Target: Transposase IS116/IS110/IS902 C-terminal domain-containing protein, possibly a single domain of it.

Target sequence: MNFIAYQYFEGVDLMAIEGVSEGLIMTLIAEIGLEGIRKFPTAKQFTAWLRLAPNNKISGGKVLSHHLPKGSSRLKIAFRNTANAIGNLKEGWLAEFFKRLNYKKGRATAVSALARKLAVIIWNMLVKGQSYQPPSTYLFLDEKRKIAAAKRIQKQITKFGLTDKDIKIITG

Starting minibinder: MDFFERLDAALAELGFDPESVRAAMRLEEVEAARERYFAGRRTLDPYDRELYERFNAFAVRFTYLRREGDREGLAALIREYLAQ

Predicted starting complex, target first:
């Protein structure tokens, strides 16, 4: 199944996106297909067609309504289910995006926002040849860990009155 | 048509020496890593992961540029991958 989907998308491996499973891929193929996705001139129009856009005004969708494939609630649900599953992952740029938004705005909002982000990522991969490579903010996950670790170490240095001599013994 | 067949066709069309470029791109190793990835597990060991992730970024861009007919872009992409 996975290799068949890979061949269907002409060697573009959508399951390289962490948390994207066969369920979403099969739904994409069944409900719209590769050529259908390619008919959207922008990712925004694709997300609007999925009804994942944050704004309820559908001016872009109306412009293309006569030439669009029929909308699919199954595909919207599949994106939201995938977003929910990513939100449960231990690590990953998308999981961190979800967790931050979930903390600030709640789970329903985080699911909707991540589902929309996935649709944009997939459209860019298939239509514009822009791979899913997390931006410098994915490396930011590692950098944030370093900053947090440094802050904890600084707190311990202060708490125990450690000097440069004490620290140099450890680092050698 | 498989991705590697499309790549071979593009290499020939662009005037690259197929055997030299295939060796330099480590395509035999990439193909083996891909087969292990699809055969049983989506989880890759660290070595396979690095090869496959780099190749996947190339593959997404290659598929787009080939569809666009961007011959210069394809040649540049191949040279960029080889420089890694």

All structures and binding changes described here are computed predictions, not experimental observations.

## Trial 1: R6E and Y37F

Problem: Would ordering R6E with Y37F give a better binder than the baseline, the best design so far?

Solution: No, a far worse one is predicted, with no reliable binding pose. Binder Arg6, in helix 1, rests against target Glu10, so a glutamate there may be repelled. Binder Tyr37, in helix 3, only grazes target Met15, and phenylalanine removes its hydroxyl. Either edit could be responsible.

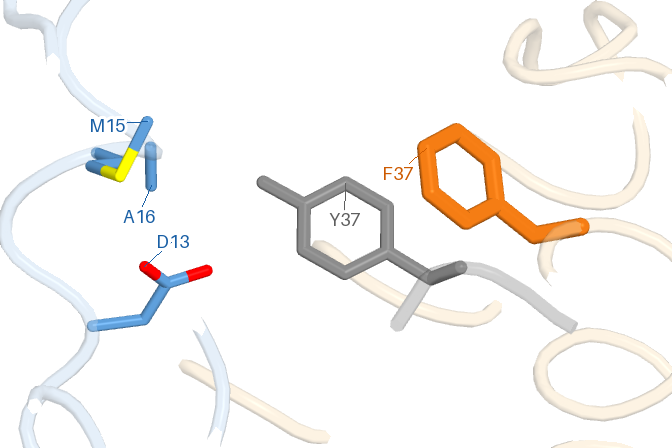
Y37F laid onto the baseline pose near target Asp13, Met15 and Ala16, with the old side chain gray, the new one orange and target residues blue. These views use one predicted model apiece and draw its polar contacts as dashes; only those that persist from model to model count as bonds in the text.

## Trial 2: F3L and N56R

Problem: What is the binding outcome of F3L with N56R?

Solution: A large predicted reduction, leaving no dependable pose. Binder Phe3, in helix 1, lies against target Gly11, whose exposed backbone may suit a flat ring better than leucine. Binder Asn56, in helix 4, just brushes target Asp13 and Ala16. Arginine could pair with the aspartate in principle, but may be too long to fit.

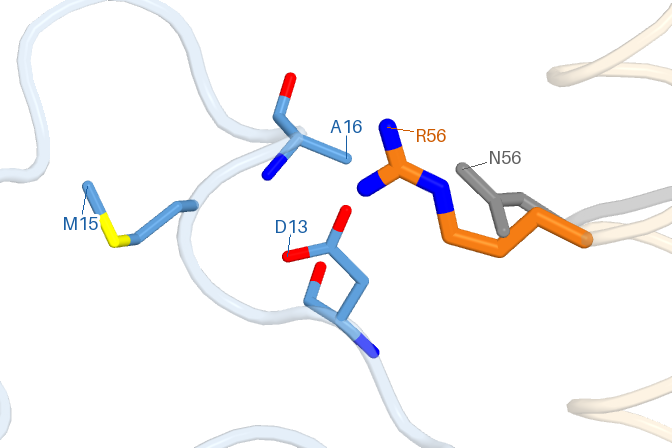
N56R laid onto the baseline pose, with target Asp13, Met15 and Ala16.

## Trial 3: M1L and T63E

Problem: Is M1L with T63E a favourable change for binding the target?

Solution: No, it is predicted to be strongly unfavourable, and the binder finds no settled position. Binder Met1, at the chain's tip, has no stable contact. Binder Thr63, in helix 4, packs against target Glu10 and hydrogen-bonds to its backbone. T63E is the likelier cause, since it puts a longer, negative side chain beside that acid.

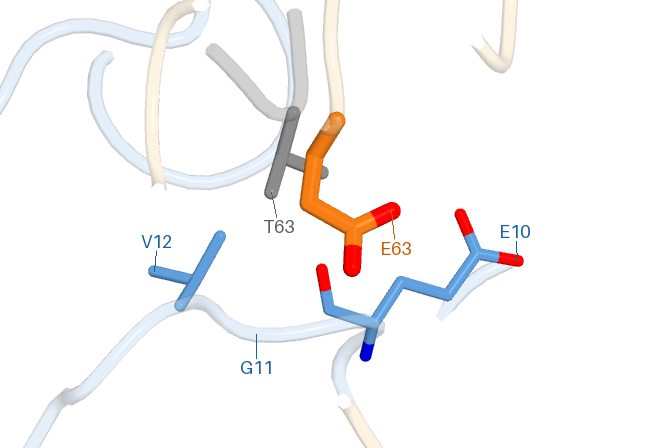
T63E with target Glu10, Gly11 and Val12.

## Trial 4: N56I and A59V

Problem: Would N56I with A59V count as affinity maturation?

Solution: No, predicted affinity erodes sharply, and no convincing pose remains. In helix 4, binder Asn56 lightly touches target Asp13 and Ala16, while binder Ala59 grazes target Gly11. Both replacements branch close to the backbone, which helices tend to disfavour, and isoleucine offers no side-chain hydrogen bond. Such light contacts do not themselves explain so large a loss.

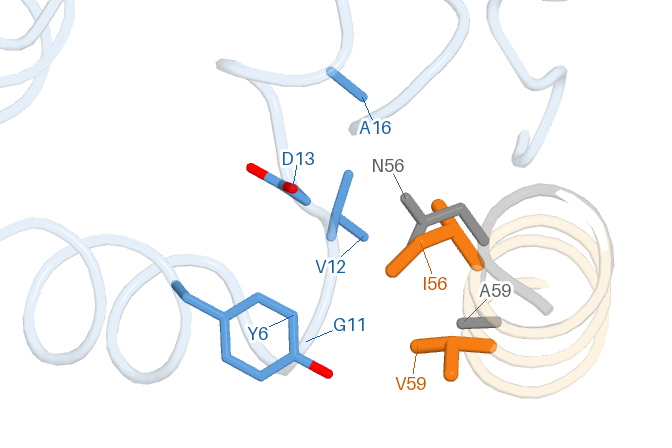
N56I and A59V laid onto the baseline pose, with target Tyr6, Gly11, Val12, Asp13 and Ala16.

## Trial 5: F38H and R67P

Problem: What happens to binding if we go with F38H and R67P?

Solution: Modelled binding gets much weaker, and the pose becomes uncertain. Binder Phe38, in helix 3, packs against target Phe3, and histidine is more polar. Binder Arg67, in helix 4, lies against target Arg38 despite their shared charge, and hydrogen-bonds to the backbone of target Leu126 and Val127. Proline cannot make those side-chain bonds and may also distort the helix.

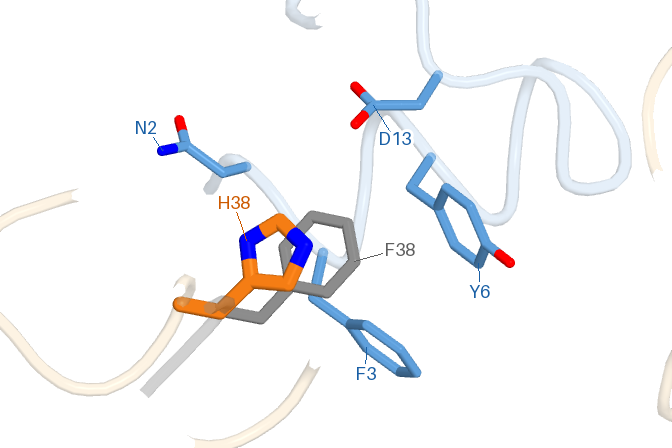
F38H laid onto the baseline pose, with target Asn2, Phe3, Tyr6 and Asp13.

## Trial 6: R61M and R67N

Problem: Would R61M with R67N give a better binder than the baseline?

Solution: No, the prediction is a much worse binder with no trustworthy pose. Both binder arginines reach from helix 4 to the target's backbone: Arg61 bonds to Lys128, and Arg67 to Leu126 and Val127. Methionine lacks a side-chain donor, and asparagine is probably too short to bridge the gap.

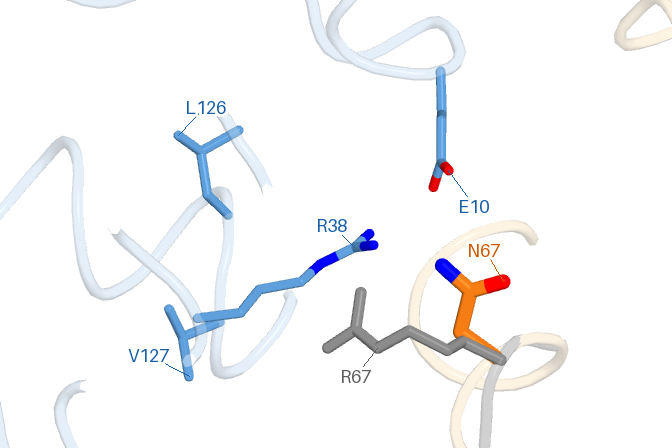
R67N laid onto the baseline pose, with target Glu10, Arg38, Leu126 and Val127.

## Trial 7: R6S and Y52F

Problem: How does binding come out with R6S and Y52F?

Solution: It shows a steep predicted reduction, without a reliable pose. Serine is probably too short to reach target Glu10 as binder Arg6 does. In helix 4, Y52F removes the hydroxyl that bonds binder Tyr52 to target Asp13. Both replacements of Arg6 accompany large losses, though neither is tested alone.

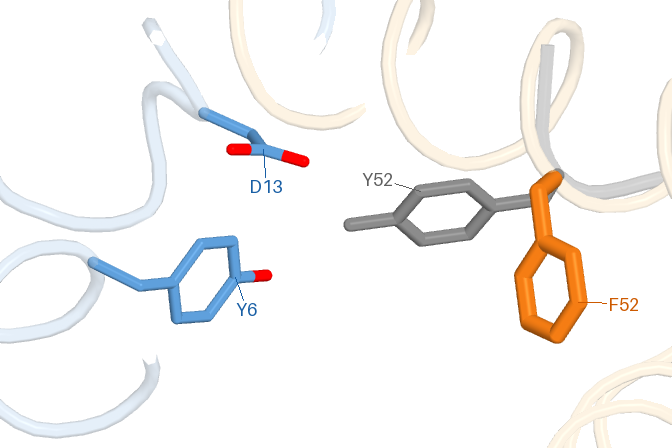
Y52F laid onto the baseline pose, with target Tyr6 and Asp13.

## Trial 8: A59M and T63S

Problem: Could you say whether A59M with T63S favours binding?

Solution: Yes, it is predicted to be favourable, and both edits enter the baseline. Binder Met59 packs against target Gly11, which alanine only grazed. Binder Ser63 hydrogen-bonds to target Glu10 and Arg38, replacing threonine's packing and backbone bond at Glu10. A flexible, unbranched chain at 59 and a smaller hydroxyl side chain at 63 may let helix 4 sit better.

The pose shifts, bringing binder Arg34 against target Asn2. Binder Arg42 loses its bond to the backbone of target Met15, and binder Val60 leaves target Ser131.

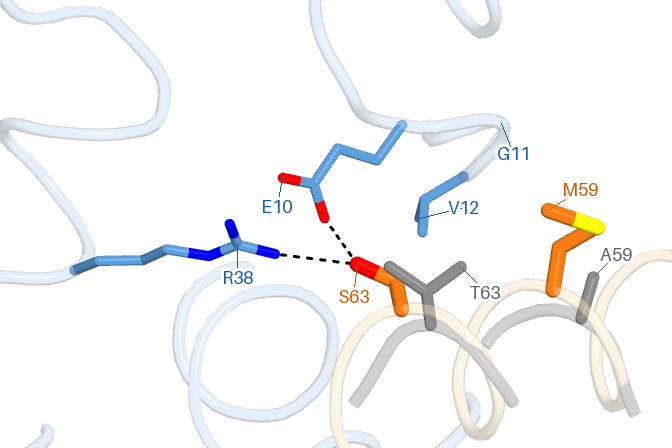
T63S and A59M with target Glu10, Gly11, Val12 and Arg38.

## Trial 9: F4I and E31L

Problem: Is F4I with E31L an affinity-maturing change?

Solution: No, it erodes predicted affinity. Binder Phe4, in helix 1, packs against target Tyr6, while isoleucine makes no lasting contact. Binder Glu31, in helix 3, touches target Met1 and hydrogen-bonds to that same tyrosine; leucine only packs against the tyrosine.

As the pose moves, binder Arg34 meets target Tyr6 and binder Val60 regains target Ser131. However, binder Phe3 leaves target Glu10, binder Arg61 loses its bond to target Gly129's backbone, and binder Ser63 loses its bond to target Arg38. These losses may outweigh the gains.

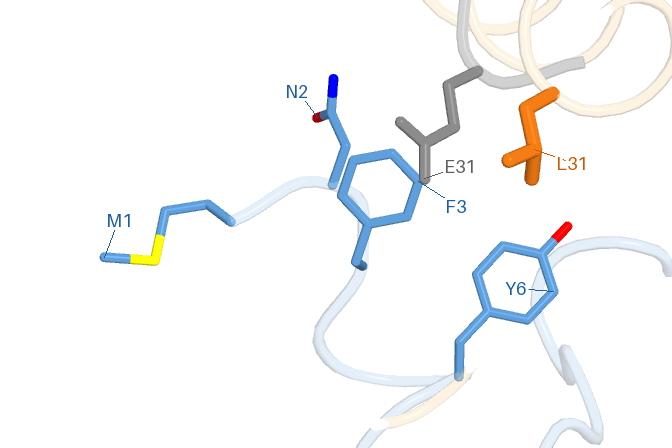
E31L with target Met1, Asn2, Phe3 and Tyr6.

## Trial 10: D2S and F38L

Problem: What happens to binding with D2S and F38L?

Solution: It is predicted to improve, and both edits are carried forward. Binder position 2, near the chain's start, has no stable contact as aspartate or serine. Binder Phe38 now rests against target Met15, and leucine keeps that hydrophobic contact. The contacts do not explain the gain.

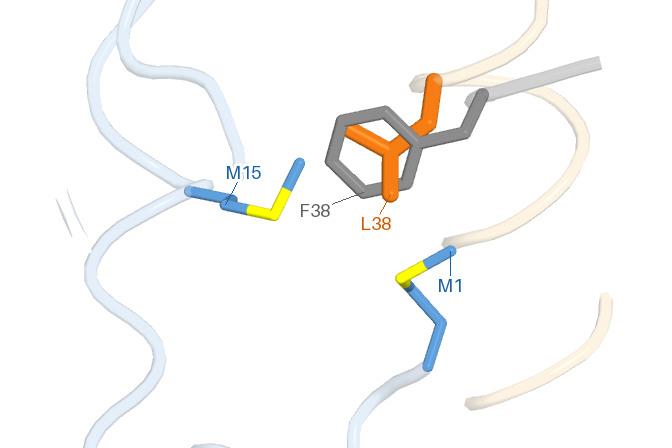
F38L with target Met1 and Met15.

## Trial 11: L27R and E31A

Problem: Would ordering L27R with E31A give a better binder?

Solution: No, an equivalent one is predicted, so the baseline stays. In helix 3, binder Leu27 grazes target Tyr6 and binder Glu31 hydrogen-bonds to it. Both replacements merely brush target Met1, while binder Val60 picks up target Ser131. The Glu31 bond therefore looks dispensable, which suggests that its loss alone does not explain trial 9.

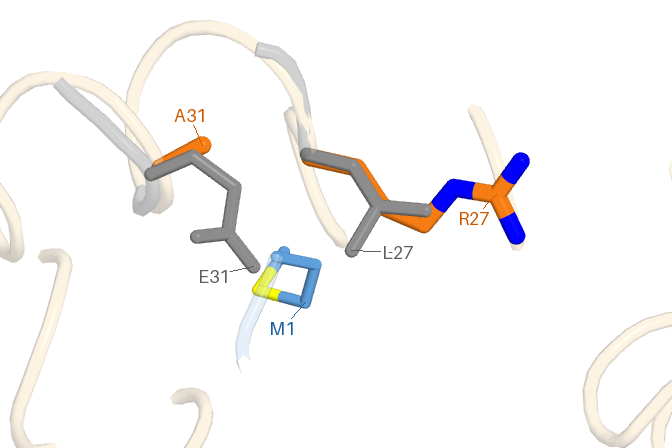
E31A and L27R near target Met1, with the old binder laid onto the new pose.

## Trial 12: L27F and R67Y

Problem: What is the outcome for binding of L27F with R67Y?

Solution: A large computed reduction. Binder Phe27 lacks even leucine's faint contact with target Tyr6, and binder Tyr67 loses arginine's packing against target Arg38 without finding another partner. The pose shifts, and binder Arg61 loses its bond to target Gly129's backbone. Since position 27 is peripheral, R67Y is the stronger suspect.

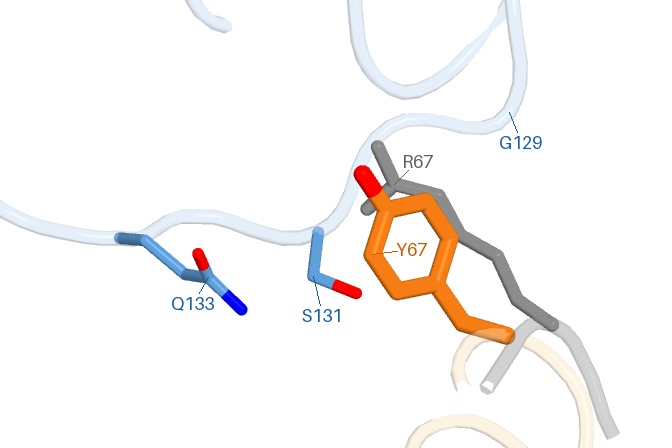
R67Y with target Gly129, Ser131 and Gln133, the old binder laid onto the new pose.

## Trial 13: R34N and R61T

Problem: Is R34N with R61T favourable for binding?

Solution: No, it is modelled as very unfavourable, with no settled pose. Binder Arg34, in helix 3, packs against target Asn2 and Asp13 and forms a salt bridge with the latter. Binder Arg61 bonds to target Gly129's backbone. The short, neutral replacements give up the salt bridge and probably cannot reach that backbone.

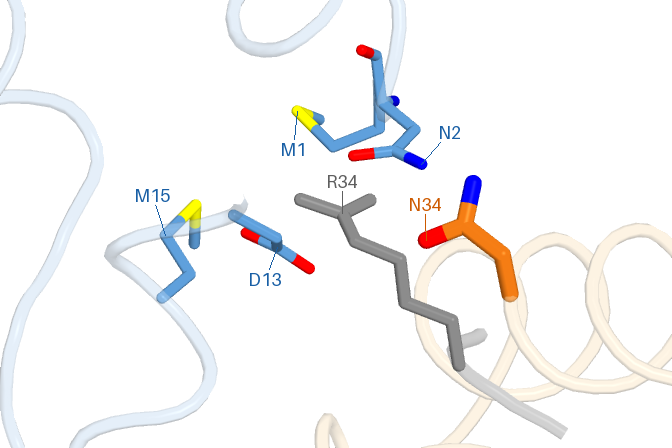
R34N laid onto the baseline pose, with target Met1, Asn2, Asp13 and Met15.

## Trial 14: Y37R and R67D

Problem: Would Y37R with R67D mature affinity?

Solution: No, predicted affinity falls steeply, and no dependable pose emerges. Binder Tyr37 skims the target from Met15 to Glu18, and binder Arg67 packs against target Arg38. On charge alone, both edits look attractive: arginine near target Glu18, aspartate near target Arg38. Every replacement of Arg67 accompanies a large loss, so its reach and shape may matter more than its like charge, although each comes with a second edit.

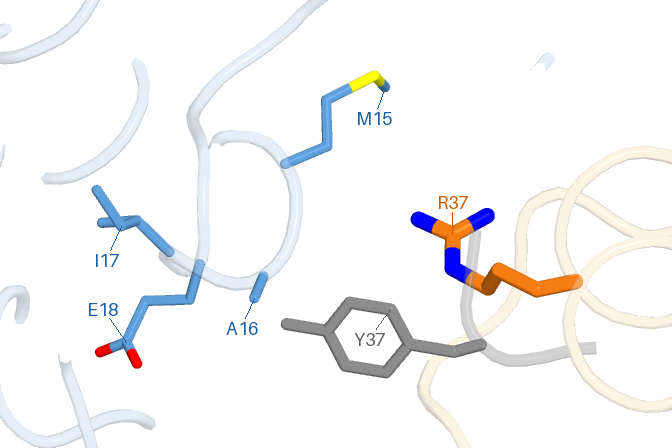
Y37R laid onto the baseline pose, with target Met15, Ala16, Ile17 and Glu18.

## Trial 15: S20A and E53M

Problem: What happens to binding if we adopt S20A and E53M?

Solution: Predicted binding improves, and both edits join the baseline. Binder position 20 has no stable contact before or after, though alanine may steady helix 2. In helix 4, binder Glu53 only grazes target Gln133, whereas methionine packs against target Ala16, a plausible hydrophobic gain. Binder Val60 also regains target Ser131. Neither edit can be credited alone.

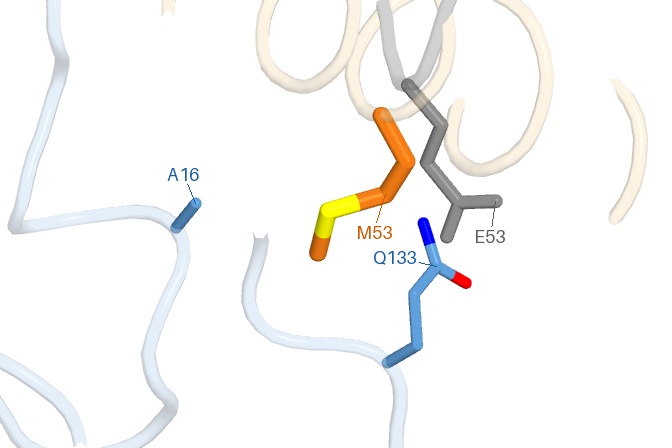
E53M with target Ala16 and Gln133.

## What this target wants

The best design carries D2S, S20A, F38L, E53M, A59M and T63S. It has a confidently modelled interface and is predicted to bind far better than the start.

Final sequence: MSFFERLDAALAELGFDPEAVRAAMRLEEVEAARERYLAGRRTLDPYDRELYMRFNAFMVRFSYLRREGDREGLAALIREYLAQ

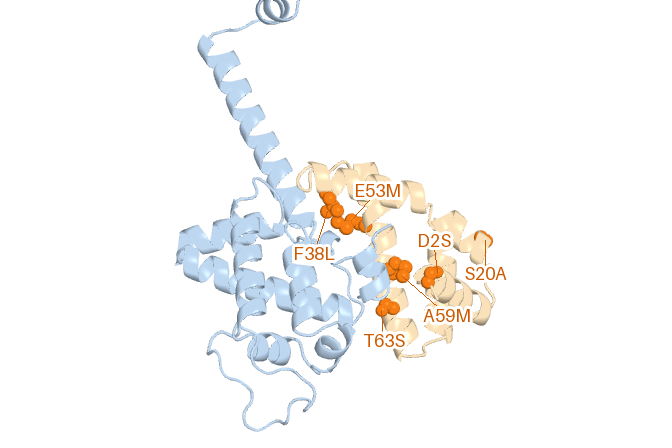
The final complex, with the target pale blue, the binder pale orange and side chains that differ from the start as orange spheres.

Binder helix 4 carries much of the interface. The predictions favour hydrophobic Met53 and Met59 against target Ala16 and Gly11, and small, polar Ser63 bonding to target Glu10 and Arg38. They also favour keeping the binder's hydrogen-bonding Tyr52 and Asn56 at target Asp13, and its long Arg61 and Arg67 at the backbone of target Gly129 and Val127. Binder Val60 and Tyr64, never edited, pack around target Gly129.

On helices 1 and 3, the favoured design has aromatic Phe3 and Phe4 against target Tyr6, positive Arg34 paired with target Asp13, Tyr37 bonding to target Ala16's backbone, and hydrophobic Leu38 against target Met15. Binder positions 27 and 31 appear more forgiving.

Because edits come in pairs, single-position advice remains an inference. The predictions argue against acids near target Glu10, branched hydrophobic residues at binder positions 56 and 59 together, loss of the Tyr52 hydroxyl, and replacing binder arginines 6, 34, 61 or 67, even where an opposite charge looks like a better match.